# Shaping a minibinder against YbeY

An aspartate on a strand of the target offers its charge amid hydrophobic side chains, with an arginine-bearing helix and a long loop completing the site. The target is endoribonuclease YbeY from Candidatus Nitrosacidococcus, and the binder is a helical protein of 66 residues.

Target sequence: MKVTTHVQYTIPNAKNFPSKLDFKLWVKTTLADHLKNTQVTIRIVHAQEMEDLNWRYRGKKGTTNILSFPISDTLSIASYKIPLGDLIICAPVVAREALEQNKDEKAHWAHLTIHGVLHLLGFDHQYEDEAQYMEAKEIAILEQLGYSHPYEINSE

Starting binder: MSLEERVEEIAKKFKKSGGDLEVLKSLVKEQLSKIPESDYDELSKLLFKKFPGFISIVLQAFDEFQ

The two are predicted to dock like this:
Amino acid sequence: MKVTTHVQYTIPNAKNFPSKLDFKLWVKTTLADHLKNTQVTIRIVHAQEMEDLNWRYRGKKGTTNILSFPISDTLSIASYKIPLGDLIICAPVVAREALEQNKDEKAHWAHLTIHGVLHLLGFDHQYEDEAQYMEAKEIAILEQLGYSHPYEINSE
Amino acid sequence: MSLEERVEEIAKKFKKSGGDLEVLKSLVKEQLSKIPESDYDELSKLLFKKFPGFISIVLQAFDEFQ
């Protein structure tokens, strides 16, 4: 099984963000052995690009932390490498949220990446039981990676 | 050639390539070279609709072209 993770750093000073190896590990761990010959593209953007995308795709003003764009079958491409989709992550929002939640920034990057990959796999959180199930998977994956429980810190 | 026809041409060639991401990026850049900048926003909207699972590659093509 091969999982390919492409990372596009669109902001200078990429040393301030997780490495390509970090993202590859988080994506691979989330996918485990479920998919074969899969690829995910992760794009790291600043607030202005995220605002533009959030407006264009969701009709919502302002930034958000992550957008997930799963693949559609509208193209009818015959390929052994089937893209799972795109994650677009807004670096300044991640940094702000980690500070506000008193959370390690790398752990917050990991959590958002795992969350995004689960969305690309078709997990949903529109209903209470689906949200609880997805949250449980996120916690389990983060613990496997050695990160603290993602939902404990912002209770206070 | 309309922007819609340009997007269909990209889709046809991308499909023929077997979904090669570098081919898609090159095709988008080629079309950008043939249209005025005033058309870039509309082309991007059409590309996002046509290639929903490939948004990052389309965006990268715009980045690299400019």
């Amino acid at each position: 099984m091969k999982v390919t993770t492409h990372v596009q750093y669109t902001i200078p000073n990429a040393k301030n963000f997780p490495s390509k190896l970090d993202f590859k590990l988080w994506v691979k761990t989330t996918l485990a052995d479920h998919l074969k010959n899969t690829q995910v593209t992760i794009r790291i953007v600043h607030a202005q690009e995220m605002e533009d995308l959030n407006w264009r795709y969701r009709g919502k003003k302002g930034t958000t932390n992550i957008l997930s764009f799963p693949i559609s079958d509208t193209l009818s491409i015959a390929s052994y490498k089937i893209p799972l989709g795109d994650l677009i992550i807004c670096a300044p929002v991640v940094a702000r949220e980690a500070l506000e939640q008193n959370k390690d920034e790398k752990a917050h990057w990991a959590h958002l990446t795992i969350h995004g990959v689960l969305h690309l796999l078709g997990f949903d959180h529109q209903y209470e039981d689906e949200a609880q199930y997805m949250e449980a998977k996120e916690i389990a994956i983060l613990e496997q990676l050695g990160y603290s429980h993602p939902y404990e810190i912002n209770s206070e | 050639m309309s922007l819609e026809e340009r997007v269909e041409e990209i889709a046809k060639k991308f499909k023929k390539s077997g979904g090669d991401l570098e081919v898609l990026k090159s095709l988008v850049k080629e079309q950008l070279s043939k249209i005025p900048e005033s058309d870039y926003d509309e082309l991007s909207k059409l590309l996002f609709k046509k290639f929903p699972g490939f948004i990052s590659i389309v965006l990268q093509a715009f980045d690299e072209f400019q």

Every structure and binding effect described here is computed, and none is measured. Each mutant is built on and compared with the working design, the best one so far. Swaps always refer to binder residues.

## Mutant 1

Q: What follows from making I55K and Q60Y in helix 4?

A: Predicted binding is greatly reduced, and no reliable pose emerges. Originally, binder I55 packs against target F69, while binder Q60 hydrogen-bonds to target Q8. Lysine brings charge to a hydrophobic contact and tyrosine replaces an amide with a bulky ring, so either could be responsible.

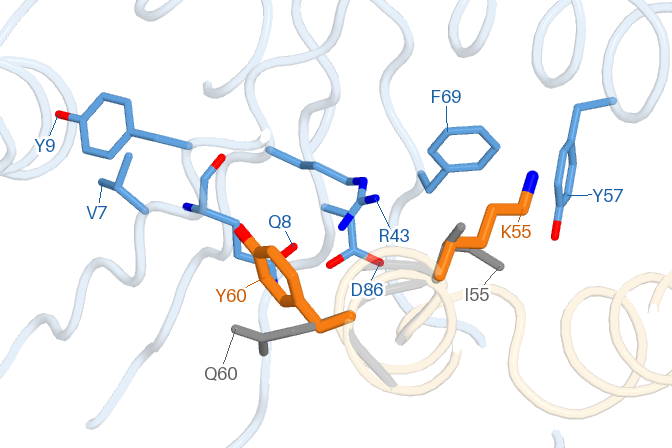
Q60Y and I55K, overlaid on the earlier pose near target Q8, F69 and D86, with old side chains gray, new ones orange and target residues blue. Each close-up shows one of several predicted models, with close polar atoms joined by dashes; a bond that most other predictions lack is treated as absent in the text.

## Mutant 2

Q: How does F48M in helix 3 fare with G53Q in the following loop?

A: Predicted binding is sharply reduced, leaving the pose uncertain. Binder F48 normally rests on target L53 and R56, and binder G53 skims target F69, I71 and D86. Methionine lacks the flat ring, and glutamine may crowd a spot suited to glycine.

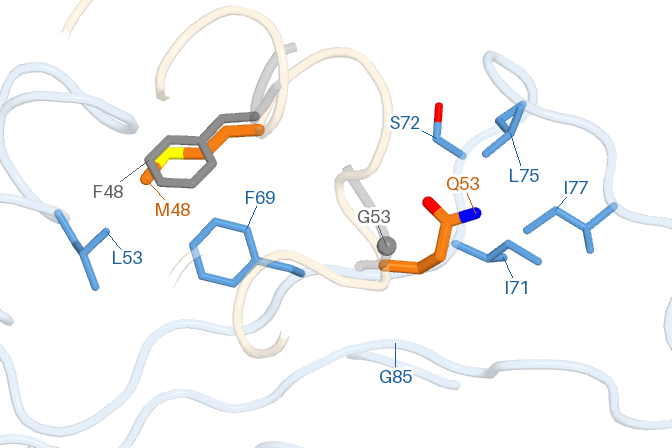
G53Q and F48M near target L53, F69 and I71.

## Mutant 3

Q: What do K49H in helix 3 and I55V in helix 4 do?

A: They leave predicted binding essentially unchanged and are not kept. Valine preserves isoleucine's packing on target F69 and backbone hydrogen bond to target D86, suggesting that a smaller branched side chain suffices. Histidine reaches target Y57, where lysine has no lasting contact, without evident benefit.

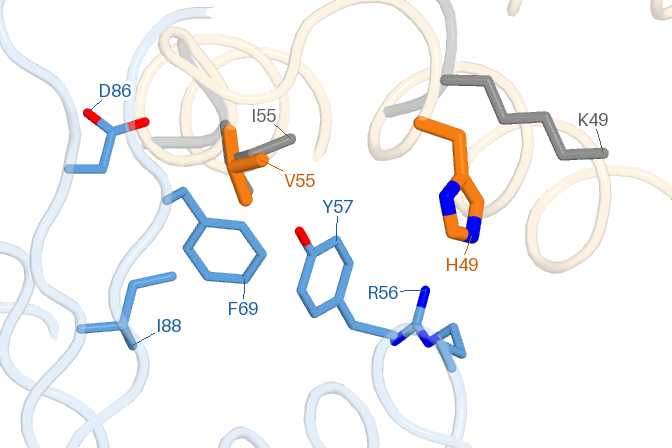
I55V and K49H near target Y57, F69 and D86.

## Mutant 4

Q: What happens with the loop swap G19Y plus L59D in helix 4?

A: Predicted binding is greatly reduced, with no dependable pose. Binder G19 only grazes target I77, whereas binder L59 packs against target R43 and L53. Aspartate might seem a match for arginine, but it removes hydrophobic surface and may be repelled by target E49.

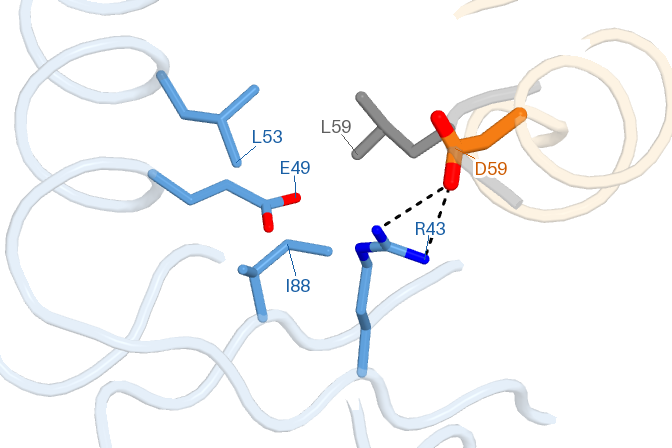
L59D near target R43, E49 and L53.

## Mutant 5

Q: And if L59D comes with the loop swap F51Y?

A: Again predicted binding is severely reduced and the pose unresolved. Binder F51 merely brushes target L75 before the swap. L59D, common to this mutant and the previous one, is the likelier cause, although it is not tested alone.

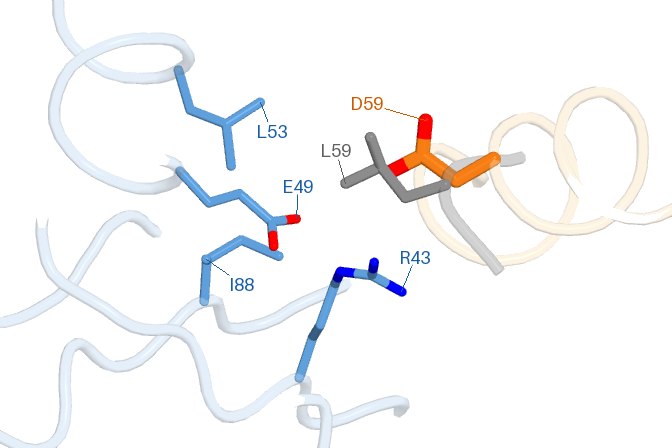
L59D amid target R43, L53 and I88.

## Mutant 6

Q: What is the effect of G53W and I55F, around the start of helix 4?

A: Predicted binding is greatly reduced, and no convincing complex forms. Both original residues lie by target F69 and D86, with binder I55 bonding to the aspartate through its backbone. Large rings here may stop the main chain from approaching closely.

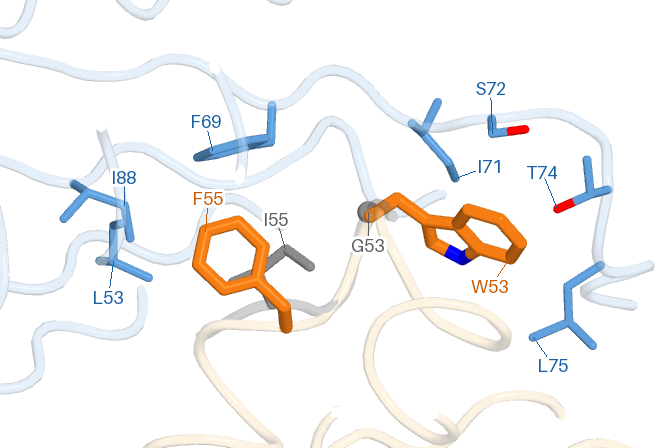
G53W and I55F near target F69, I71 and I88.

## Mutant 7

Q: How do A11K in helix 1 and the loop swap P52K perform?

A: Predicted binding is improved, and this becomes the working design. Unlike alanine, binder K11 reaches target L75. Proline rests on target S72, whereas binder K52 forms a backbone-to-backbone hydrogen bond with it and packs on target F69. Replacing proline frees a backbone NH and loosens the loop, which may help. Elsewhere binder L21 meets target H6 and binder F48 leaves target L53, so neither swap can claim the gain alone.

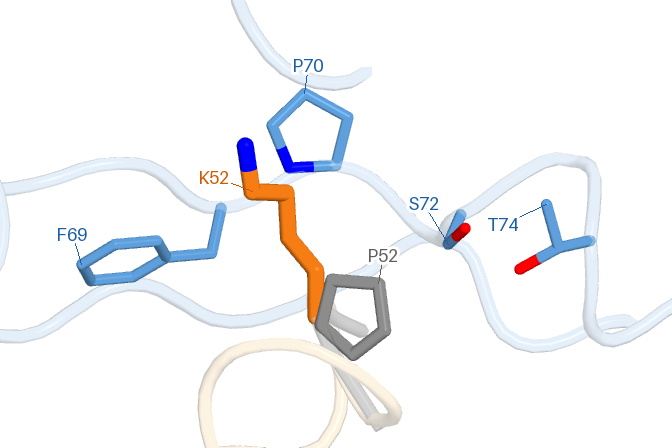
P52K near target F69, P70 and S72.

## Mutant 8

Q: What comes of the loop swap G19F with S44Q in helix 3?

A: Predicted binding is about unchanged, so neither is adopted. Glutamine hydrogen-bonds to target R56, which serine now scarcely reaches, and phenylalanine adds packing on target I77 and Y80. However, binder F14 loses target I77 and binder G18 loses its backbone bond to target S79. Gains and losses may cancel.

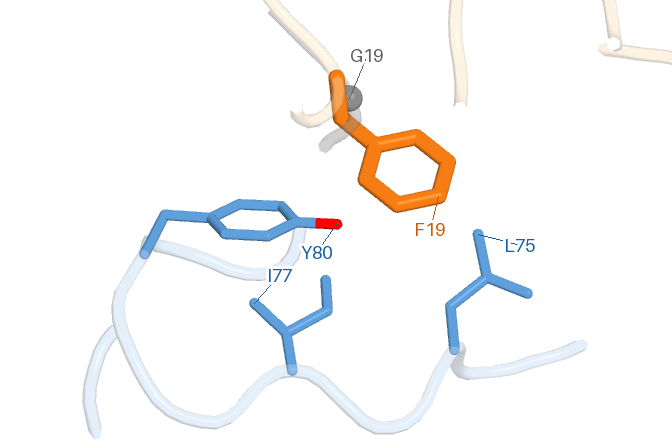
G19F near target L75, I77 and Y80.

## Mutant 9

Q: What do D41F and K50E, both in helix 3, bring about?

A: The pair leaves predicted binding effectively unchanged and is set aside. Binder D41 trades a salt bridge with target R56 for ring packing against it, so that bridge appears replaceable. Binder position 50 hardly meets target L75 with either charge.

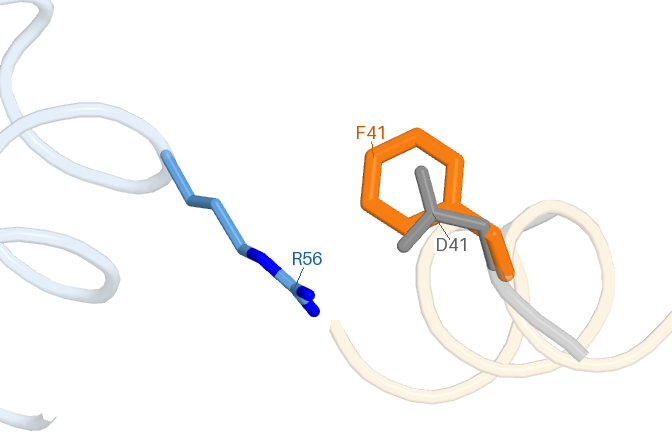
D41F beside target R56.

## Mutant 10

Q: What results from S44E in helix 3 and the loop swap F54Y?

A: Predicted binding is improved, and both swaps enter the working design. Longer than serine and negatively charged, glutamate forms a salt bridge with target R56. Tyrosine keeps phenylalanine's packing on target L75 and P83 and its backbone bond to D86, but gives up target I71 and I77. Binder F48 also regains target L53. The bridge is a plausible contributor, though it is not isolated.

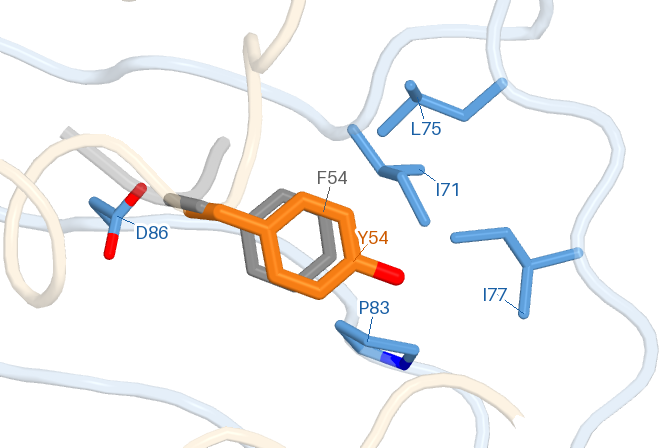
F54Y near target L75, P83 and D86.

## Mutant 11

Q: How does K50H in helix 3 fare alongside Q60N and D63T in helix 4?

A: Predicted binding is reduced, so the working design stands. The shorter asparagine abandons target Q8 and hydrogen-bonds to target R43 instead. Threonine cannot reproduce aspartate's salt bridge with that arginine. Position 50 stays peripheral, so the helix 4 swaps probably matter more.

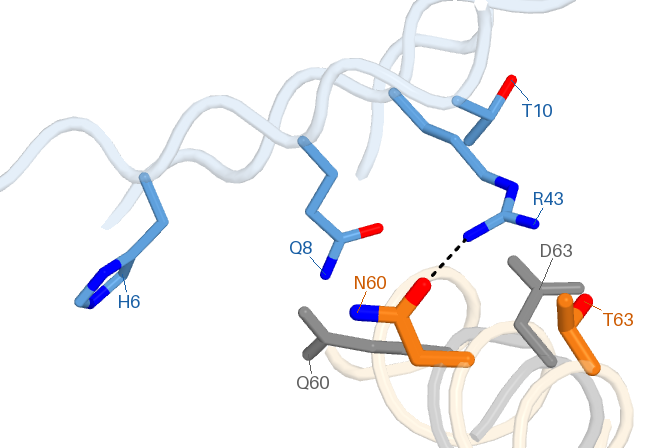
Q60N and D63T near target Q8 and R43.

## Mutant 12

Q: What do L59A and Q60K do to helix 4's interaction with the target?

A: Predicted binding is heavily reduced, with no trustworthy pose. Alanine is probably too short to replace leucine against target R43 and L53. Lysine removes the amide that pairs with target Q8 and puts positive charge near target R43. Their effects cannot be separated.

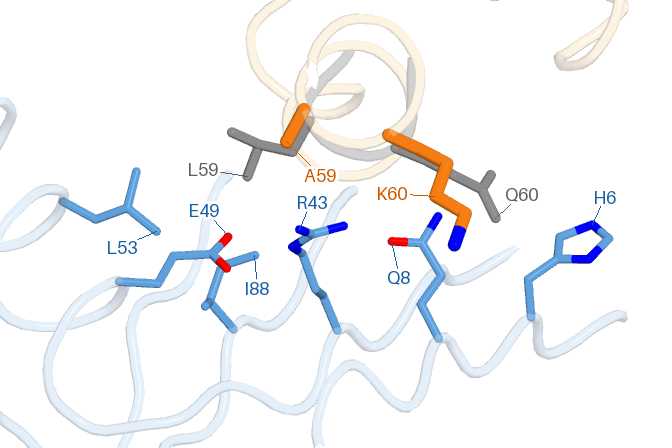
L59A and Q60K near target Q8, R43 and L53.

## Mutant 13

Q: What happens when helix 3 takes E44L and F48K?

A: Predicted binding is greatly reduced. Leucine loses the salt bridge to target R56 and finds no stable partner. Lysine contacts target R56 and Y57 but loses phenylalanine's packing on target L53, and it sets like charges together. Binder Y54 and S56 also lose hydrogen bonds to target D86, suggesting that the disturbance spreads.

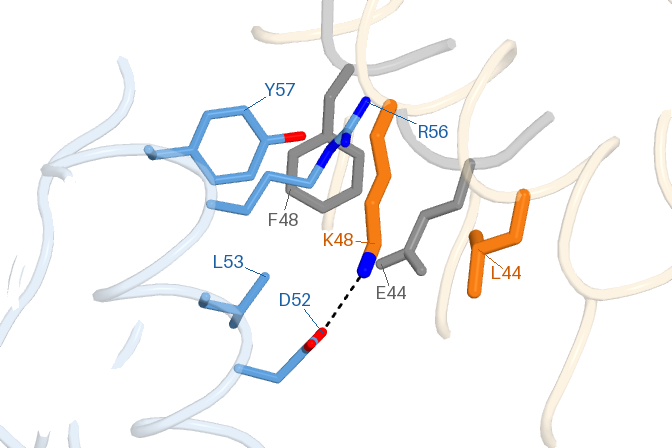
F48K and E44L near target L53, R56 and Y57.

## Mutant 14

Q: What about E44V and F48Y at the same positions?

A: Here too, predicted binding is sharply reduced. Valine only grazes target R56, and binder D41 loses its backbone bond to that residue. Tyrosine keeps target Y57 but shifts from target L53 to F69. Both this mutant and the previous one remove the polar group at 44 and alter F48, so either change could matter.

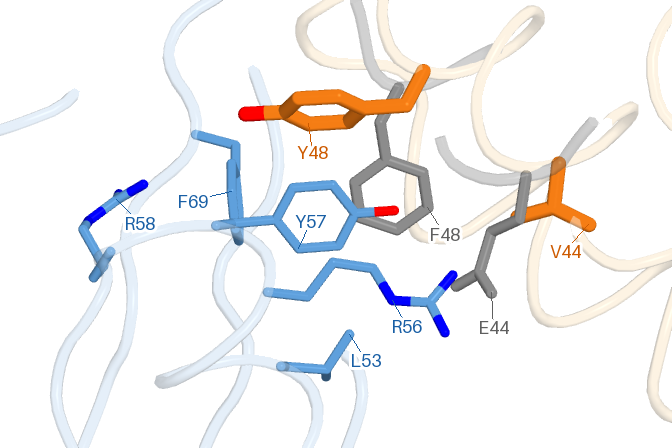
F48Y and E44V near target R56, Y57 and F69.

## Mutant 15

Q: How do S56D and L59M in helix 4 turn out?

A: Predicted binding is greatly reduced, and the pose is in doubt. Binder S56 normally sits against target T41, hydrogen-bonding to target D86 through side chain and backbone. An aspartate there would probably repel D86. Methionine stays hydrophobic but may fit target R43 and L53 differently from leucine.

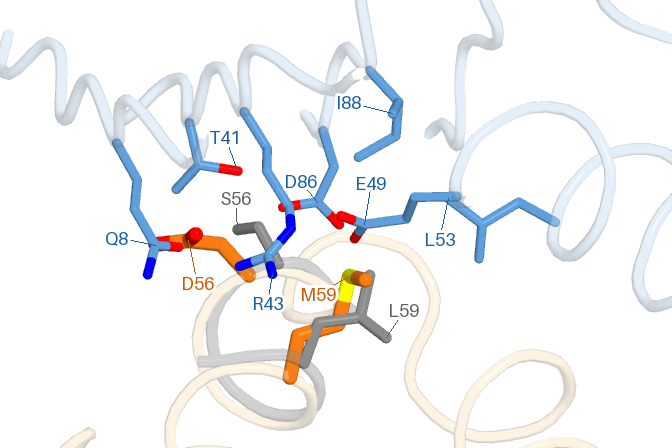
S56D and L59M near target T41, R43 and D86.

## Mutant 16

Q: What follows from E44Q and K50Q in helix 3, with Y54L in the loop?

A: Predicted binding is improved, and the working design takes all three. Binder Q44 holds target R56 by a hydrogen bond, so a charge there seems unnecessary, while Q50 stays marginal. Leucine exchanges target L75 for I71, retaining target P83 and the backbone bond to D86. Binder K15 now covers target L75 and binder G18 regains target S79, although binder F48 leaves target L53. The compact leucine may seat the loop better, but the credit is shared.

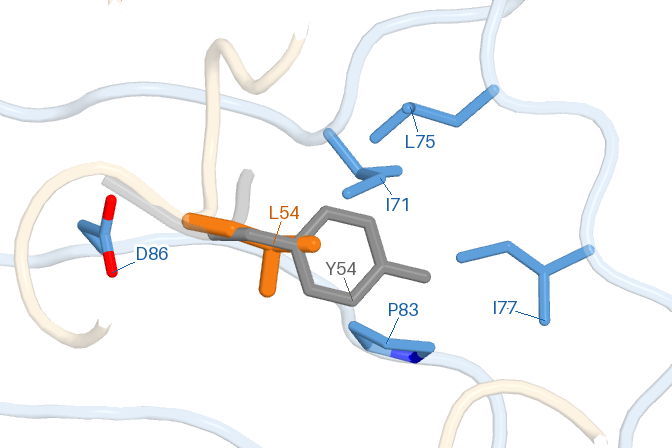
Y54L near target I71, P83 and D86.

## Mutant 17

Q: What does the loop swap G19F do together with I57T in helix 4?

A: Predicted binding is reduced, and the swaps are dropped. Phenylalanine reaches target Y80, but as in mutant 8, binder F14 loses target I77 and binder G18 loses target S79. Binder K15 also leaves target L75. Position 57 only skims target Q8 before and after, so the contacts say little about threonine's role.

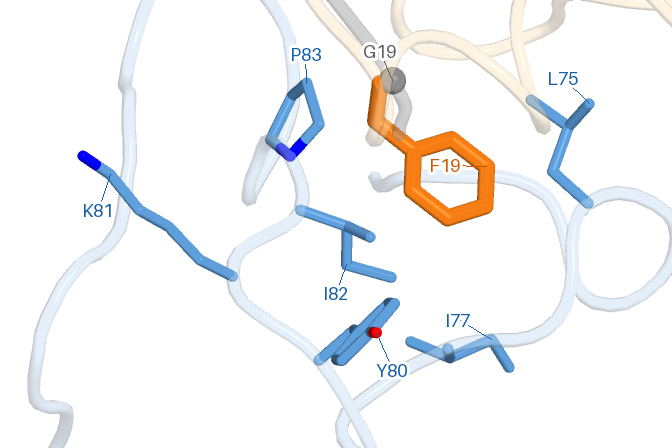
G19F near target L75, I77 and Y80.

## The resulting design

Mutant 16 is the best overall, carrying A11K, S44Q, K50Q, P52K and F54L. Its predicted binding is greatly improved over the start, and its interface is modelled with confidence.

Final binder: MSLEERVEEIKKKFKKSGGDLEVLKSLVKEQLSKIPESDYDELQKLLFKQFKGLISIVLQAFDEFQ

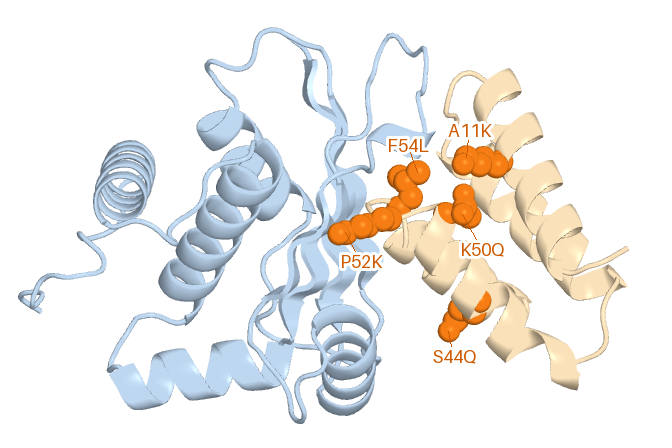
The final complex, with the target pale blue, the binder pale orange and side chains that differ from the start as orange spheres.

## What this target wants

Because the swaps come in groups, these preferences are inferences. The predictions favor a binder whose residues 53 to 56 present backbone hydrogen bonds to target D86. That stretch suits glycine at 53, a hydrophobic residue such as leucine at 54, isoleucine or valine at 55 against target F69, and serine at 56. Just before it, lysine at 52 accompanies a backbone bond to target S72.

Along helix 4, the predictions favor L59 against target R43 and L53, Q60 paired with target Q8, and D63 bridging to target R43. Helix 3 does best with glutamine or glutamate at 44 facing target R56, and phenylalanine at 48 by target Y57. Binder F14, K15 and G18 hold target I77, L75 and S79, respectively.

The predictions argue against bulk at binder positions 53 and 55, charge at 55, 56 or 59, hydrophobic residues at 44, and replacing F48, L59 or Q60. A ring at 19 adds contact but displaces others, with no predicted benefit.